Scientist: Which surface does this minibinder cover?

Colleague: It covers a stretch of sheet, a neighbouring helix and nearby loops on a DUF3805 domain-containing protein from Gammaproteobacteria, mainly using its own fourth and fifth helices. All structures and binding effects here are computed, not measured.

Scientist: The target sequence is: MTEFDRITTDNWTVAFPSDWPDASDSDGTLYFESPAGDKGFYISLWIMSDEETRGSRELIESFQRTELSSFFPAEETWQVISHVSEGDATSASGYWEGINGARKYWICGKQIAAGKHVLRATFHDYDSSGPEESSDFFSTIVGSLALGAA

The 94-residue starting binder is: GKISEEELEKIGVKDLEIIAKEVPSKEVKKLVKRIKELVEKAKKSDPKTQKKLLEEIIELLNKLDVPVQKINPLYRRIIEKAIFNASFMVFLLN

Here is the predicted structure of the unmutated complex.
Amino acid sequence: MTEFDRITTDNWTVAFPSDWPDASDSDGTLYFESPAGDKGFYISLWIMSDEETRGSRELIESFQRTELSSFFPAEETWQVISHVSEGDATSASGYWEGINGARKYWICGKQIAAGKHVLRATFHDYDSSGPEESSDFFSTIVGSLALGAA
Amino acid sequence: GKISEEELEKIGVKDLEIIAKEVPSKEVKKLVKRIKELVEKAKKSDPKTQKKLLEEIIELLNKLDVPVQKINPLYRRIIEKAIFNASFMVFLLN
């Protein structure tokens, strides 16, 4: 049975396997990595400025386009498996997923936006056997990611 | 707005230089040197130029990742953190 720990901040929460060490740097970018070093994830919160006027759904969609071009460069053999968003101007979420079979490298991204908060995370399988296995492995972690009551 | 020097430090050039010192590859050393030059130039540039420079930095980070990804888990963390943070900076400049 996999046991999970949970980080809960004033603004967000995520659950992750209890045997994964915190490998975050001092610069505030949170990172957790499996003991074998073959899997990990990054999390960051963005608090929007008062000048931002776009609704939650539009922000997620705009950010996803930038993320996809950043993590899945056209010069490499990446397959985008999923690129979806849901929600409306007040609350939205997004998910994207891709694999490079030649590198055995799987990445997905999850975004949650509500109010002035946008929570973003990327999940990495550095030794992927295939997209279904990687997605299944991370499904509990991805599903646990949430904005909290502040 | 302009990306601050403090935010640009999240690309982690000092950490990328660890890769350049430890990996015996001329191409790896060239990639890291170029990334460093682009970050320093971005610190002194207007937002439109910053965006172009950050997009080139991301391209170079992805090129760097290929030869070093399987050597040491630390290198993966360094490069992927850089991409994670740089992509957000590009988004802010859109």

Is the binder candidate D15H+N85Y a gain, a loss or neutral for binding?

Colleague: A predicted loss. His15, in helix 2, removes a negative charge near target Asp25 but finds no stable partner. Tyr85, in helix 5, hydrogen-bonds to target Thr29, as asparagine did, and rests against it, while binder Glu80 and Lys81 lose some packing. The ring may crowd this edge, but neither mutation is isolated.

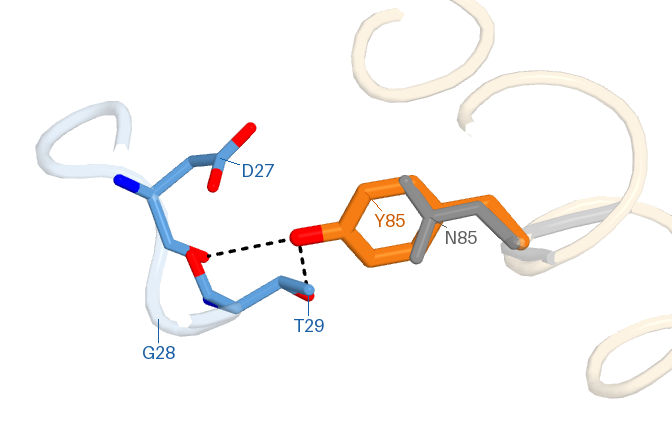
N85Y is shown with the old side chain gray, the new one orange, and target Asp27, Gly28 and Thr29 blue. Here and below, any dashes link polar atoms that lie close in one sampled model; the text counts only contacts that most of the models share.

Scientist: In what direction, if any, does R77A move binding?

Colleague: It stays about level in the prediction, and the mutation is not kept. Alanine in helix 5 gives up a salt bridge to target Glu33 and contact with Ala23, but retains target Tyr31 and the backbone hydrogen bond to Tyr42. That salt bridge seems to add little here.

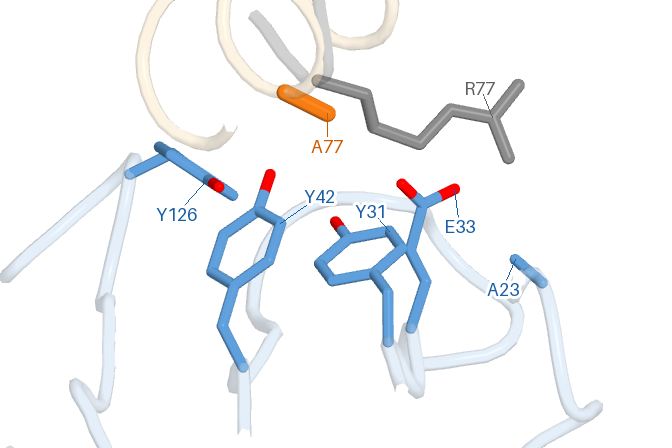
R77A is shown with target Ala23, Tyr31, Glu33 and Tyr42.

Scientist: Does F88Y weaken or strengthen the grip?

Colleague: It is predicted to weaken it greatly. Binder Phe88, in helix 5, nestles against target Trp46, Phe63 and Arg120, whereas tyrosine keeps only Trp46. Its hydroxyl is probably hard to accommodate in this largely nonpolar spot.

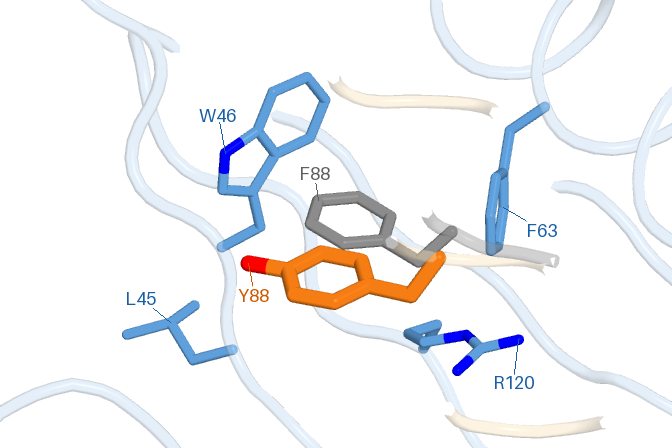
F88Y is shown with target Trp46, Phe63 and Arg120.

Scientist: How would you label N62V: gain, loss or neutral?

Colleague: A computed loss. Binder Asn62, in helix 4, hydrogen-bonds to the backbone of target Ser70 and touches Pro73. Valine keeps the proline contact, but its side chain cannot hydrogen-bond, which likely explains the cost.

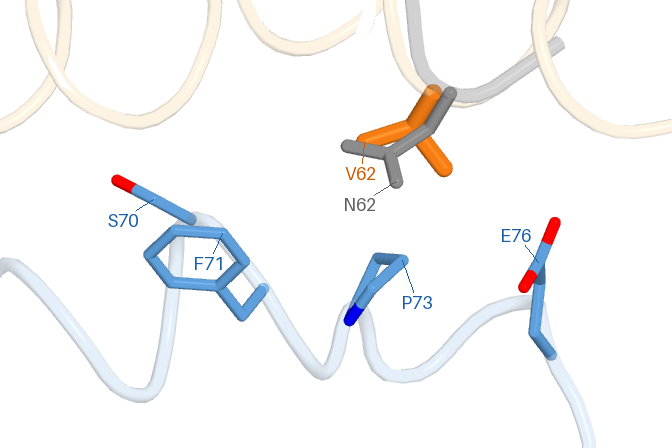
N62V is shown with target Ser70 and Pro73.

Scientist: Which way, if any, does R76I+F84D move binding?

Colleague: Far downward, by prediction. In helix 5, Arg76 bonds to the backbone of target Gly37 and leans on Tyr126, while binder Phe84 fills a site including target Tyr42, Ile43, Arg120 and Thr122. The candidate cannot be placed reliably, so its contacts are unknown. Burying aspartate there is plausibly costly, though either mutation could contribute.

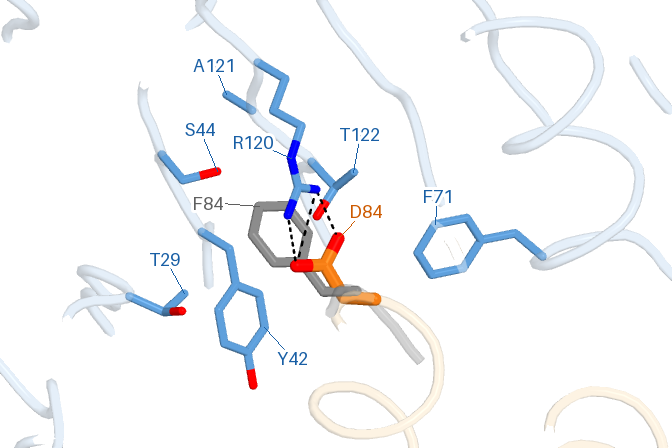
F84D is shown with target Tyr42, Arg120 and Thr122.

Scientist: Does F84V tighten or loosen the hold?

Colleague: It is expected to loosen it. Valine touches target Tyr42 and Phe71 but loses most of the ring's contacts across the sheet, along with the backbone hydrogen bond to target Arg120. Being hydrophobic is apparently not enough without the reach.

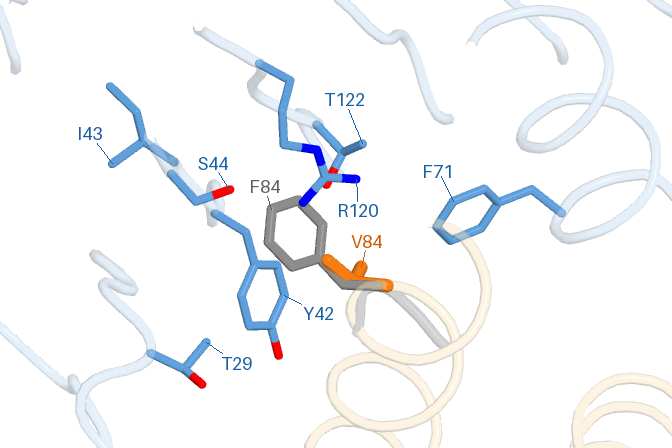
F84V is shown with target Tyr42, Phe71 and Arg120.

Scientist: Is N85S a gain, a loss or neutral?

Colleague: A modelled loss. The hydrogen bond to target Thr29 disappears, probably because serine is too short, and neighbouring binder Phe84 loses touch with target Ala121.

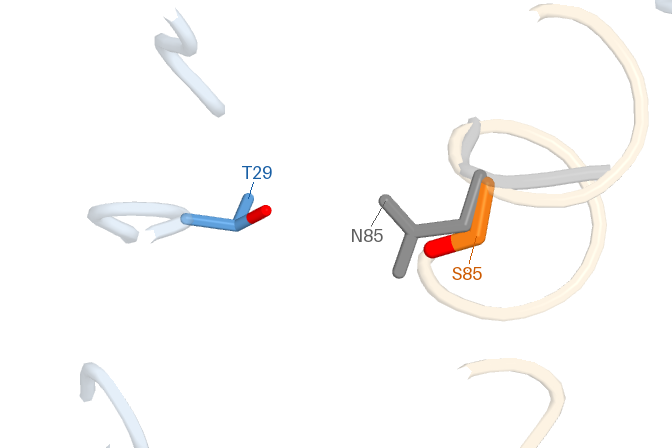
N85S is shown with target Thr29.

Scientist: Where does R77N+F84V take binding?

Colleague: Sharply downward in the prediction. Asn77 lacks the bridge to target Glu33, Val84 touches only target Phe71, and binder Phe88 and Phe91 shed some contacts. This fares worse than F84V alone, suggesting that position 77 matters more once the ring is gone, or that asparagine suits it poorly.

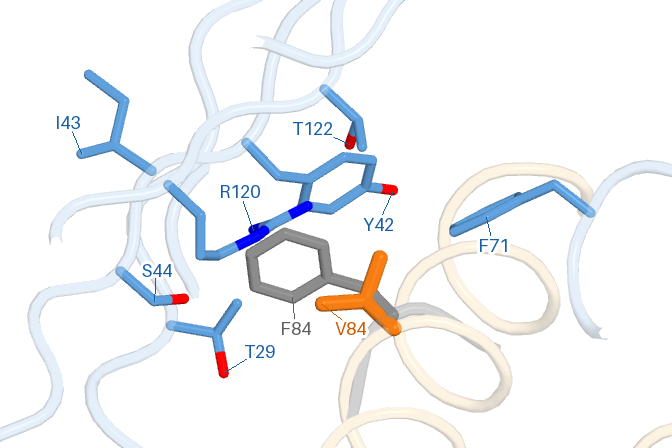
F84V is shown with target Tyr42, Phe71 and Thr122.

Scientist: Does Q69V+F88W strengthen or weaken the grip?

Colleague: It weakens the predicted grip. Val69, in helix 4, loses glutamine's hydrogen bond to target Arg103. Trp88 additionally reaches target Met48 and Val118, but binder Phe91 comes off target Trp46. The lost bond, the extra bulk or both could be responsible.

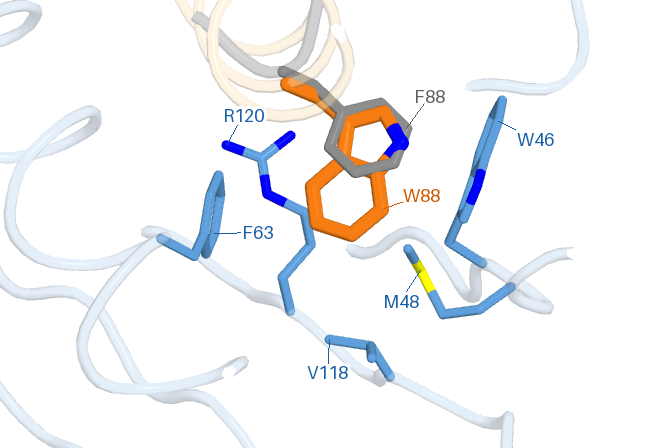
F88W is shown with target Trp46, Met48, Phe63 and Val118.

Scientist: Gain, loss or neutral for D15N?

Colleague: A predicted gain, and this becomes the working design. Binder Asp15 sits near target Asp25, both negative. Asparagine is similar in size but uncharged, and only grazes that residue, so relief of repulsion is the likely benefit. Binder Phe84 also picks up target Phe71. Histidine removes the charge too, but N85Y may mask that in the earlier pair.

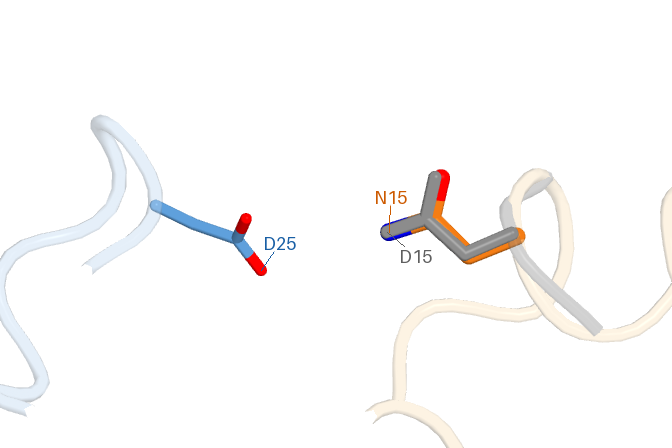
D15N is shown with target Asp25.

Scientist: With Asn15 in place, which way does D65M+I83W move binding?

Colleague: Steeply downward, as modelled. Met65, in helix 4, forfeits aspartate's salt bridge to target Arg103. In helix 5, Ile83 lies against target Ser70 and Phe71, and tryptophan trades Ser70 for Thr122 while binder Phe84 loses target Phe71. Lost charge pairing and crowding are both plausible causes.

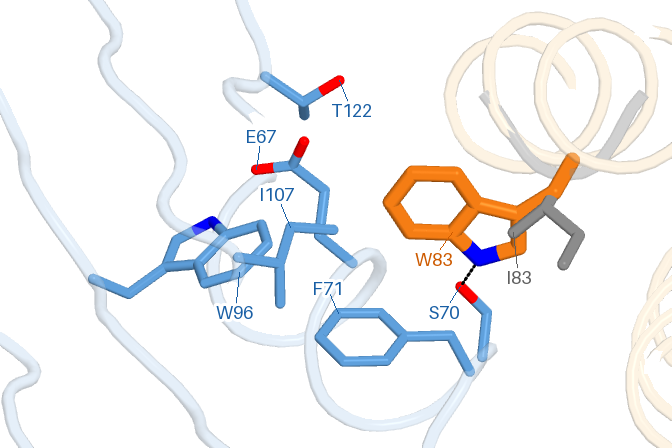
I83W is shown with target Ser70, Phe71 and Thr122.

Scientist: Does R77K+F84W weaken or strengthen the hold?

Colleague: It is computed to weaken it. Lys77 stays positive yet loses target Glu33 and Tyr42. Trp84 keeps much of the site but misses target Ser44, Phe71 and Ala121, and binder Asn85 loses its bond to target Thr29. The larger ring may fit less well, though its effect is not separated from the lysine's.

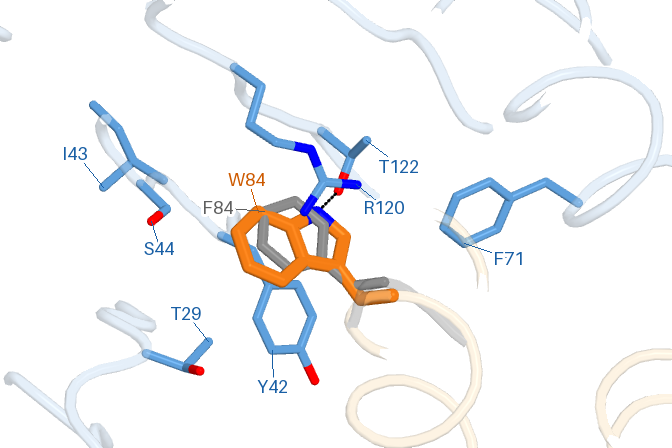
F84W is shown with target Thr29, Tyr42, Ser44 and Phe71.

Scientist: What label does Q69H get for binding?

Colleague: A predicted loss. Histidine still rests on target Arg103 but lacks glutamine's hydrogen bond to it, and binder Glu80 loses packing against target Tyr42. Contact without that bond seems a poorer arrangement.

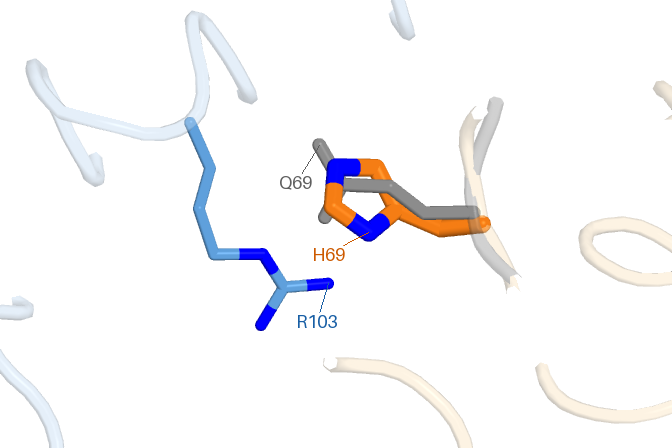
Q69H is shown with target Arg103.

Scientist: In what direction does F88Y move binding on the present working design?

Colleague: Downward in the prediction, though less steeply than before. Tyrosine keeps target Trp46 and Phe63 but again loses Arg120, and binder Phe91 exchanges target Trp46 for Met48. New hydrogen bonds from binder Glu80 and Ser87 apparently do not compensate.

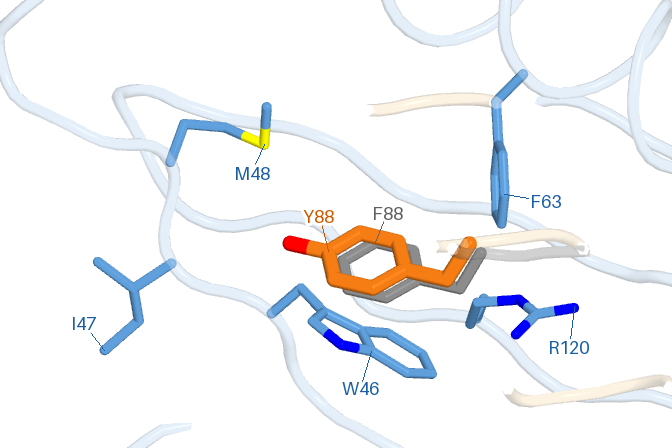
F88Y is shown with target Trp46, Met48, Phe63 and Arg120.

Scientist: Does E59K+Q69H weaken or strengthen the grip?

Colleague: It is predicted to strengthen it, and both mutations join the working design. Binder Glu59, in helix 4, lies near the similarly negative target Glu75, and lysine reverses that charge with only glancing contact. His69 now hydrogen-bonds to target Arg103 and lies against Tyr105 and Tyr126. Since Q69H alone fares worse, E59K appears to make the difference, perhaps by easing repulsion or letting histidine settle differently.

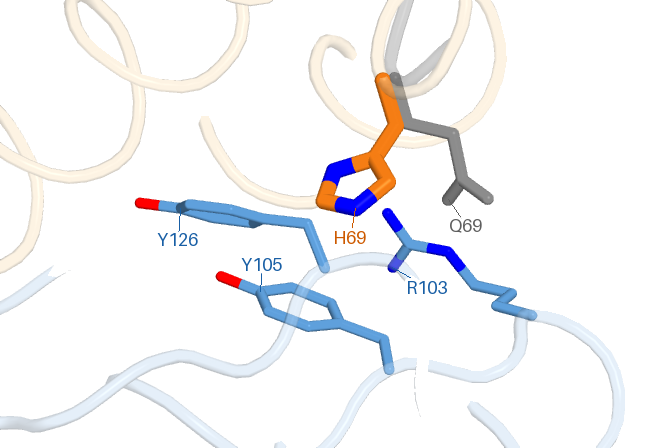
Q69H is shown with target Arg103, Tyr105 and Tyr126.

Scientist: Does E80Q count as gain, loss or neutral?

Colleague: A computed gain, and it is carried forward. Like glutamate, Gln80 in helix 5 sits among target Tyr42, Tyr105 and His124 and hydrogen-bonds to Tyr105. Binder Lys81 regains packing against target Asp25, but otherwise the contacts explain little. A neutral amide may simply cost less to withdraw from water.

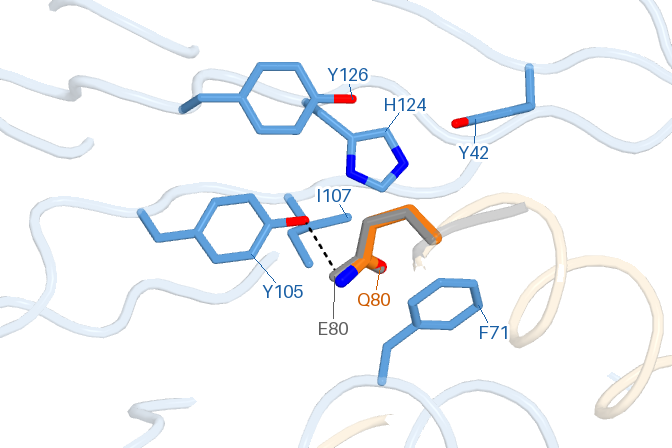
E80Q is shown with target Tyr42, Tyr105 and His124.

Scientist: Which way, if any, does V66Y+R77V move binding?

Colleague: Downward, by prediction. In helix 4, Val66 only brushes target Glu76 and Arg103, whereas tyrosine lies against Arg103. Val77 keeps target Tyr31 and Tyr42 but loses Glu33. Alanine tolerates that same loss, so the cause may be tyrosine's bulk or valine's low preference for helices.

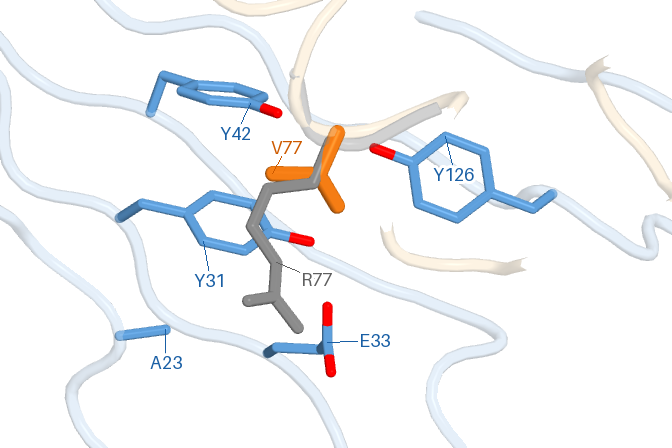
R77V is shown with target Tyr31, Glu33 and Tyr42.

Scientist: Does S87Y tighten or loosen the hold?

Colleague: It is expected to loosen it greatly. Ser87, in helix 5, makes only light contact with the target's helix. Tyrosine presses against target Thr66, Glu67, Ser70 and Phe71 and hydrogen-bonds to Glu67, while binder Phe84 loses target Phe71. Despite its new contacts, the ring probably acts as a wedge.

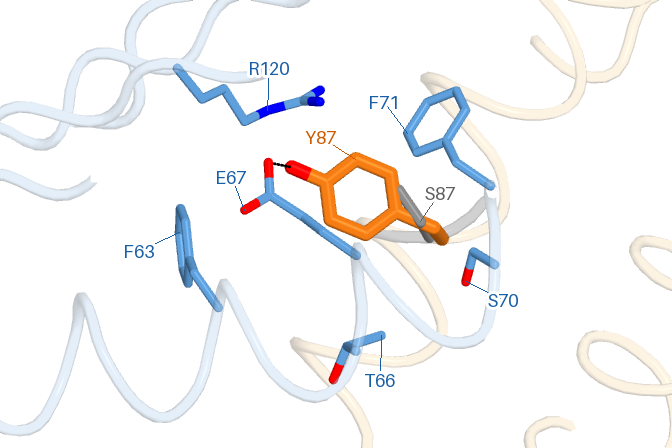
S87Y is shown with target Thr66, Glu67, Ser70 and Phe71.

Scientist: Which design is best overall?

Colleague: D15N+E59K+Q69H+E80Q is predicted to bind far better than the start, with a confidently modelled interface. Its sequence is: GKISEEELEKIGVKNLEIIAKEVPSKEVKKLVKRIKELVEKAKKSDPKTQKKLLEEIIKLLNKLDVPVHKINPLYRRIIQKAIFNASFMVFLLN

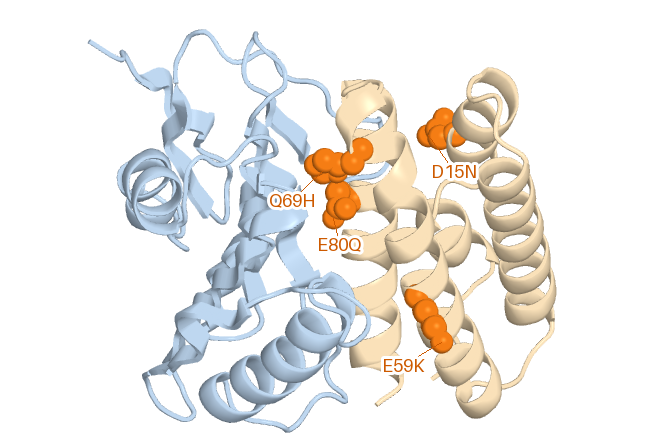
The final complex is shown with the target pale blue, the binder pale orange and the mutated side chains as orange spheres.

Scientist: What does this target want from a binder?

Colleague: The predictions favor phenylalanine at binder position 84, against the target's sheet, and at 88, beside target Trp46 and Phe63. Around that core they favor a small residue at 87 and hydrogen-bonding asparagines at 62 and 85. Binder Asp65, Arg76 and Ile83 look worth keeping, though they change only in pairs, while binder Lys81 and Phe91 supply salt bridges and packing, respectively, that no candidate tests directly.

They also favor less negative charge at particular binder sites: neutral amides at 15 and 80, and lysine at 59 accompanied by histidine at 69. They argue against placing acids near target Asp25 or Glu75, shrinking binder Phe84, adding a hydroxyl at 88, or putting a bulky ring at 87, even when it brings new contacts.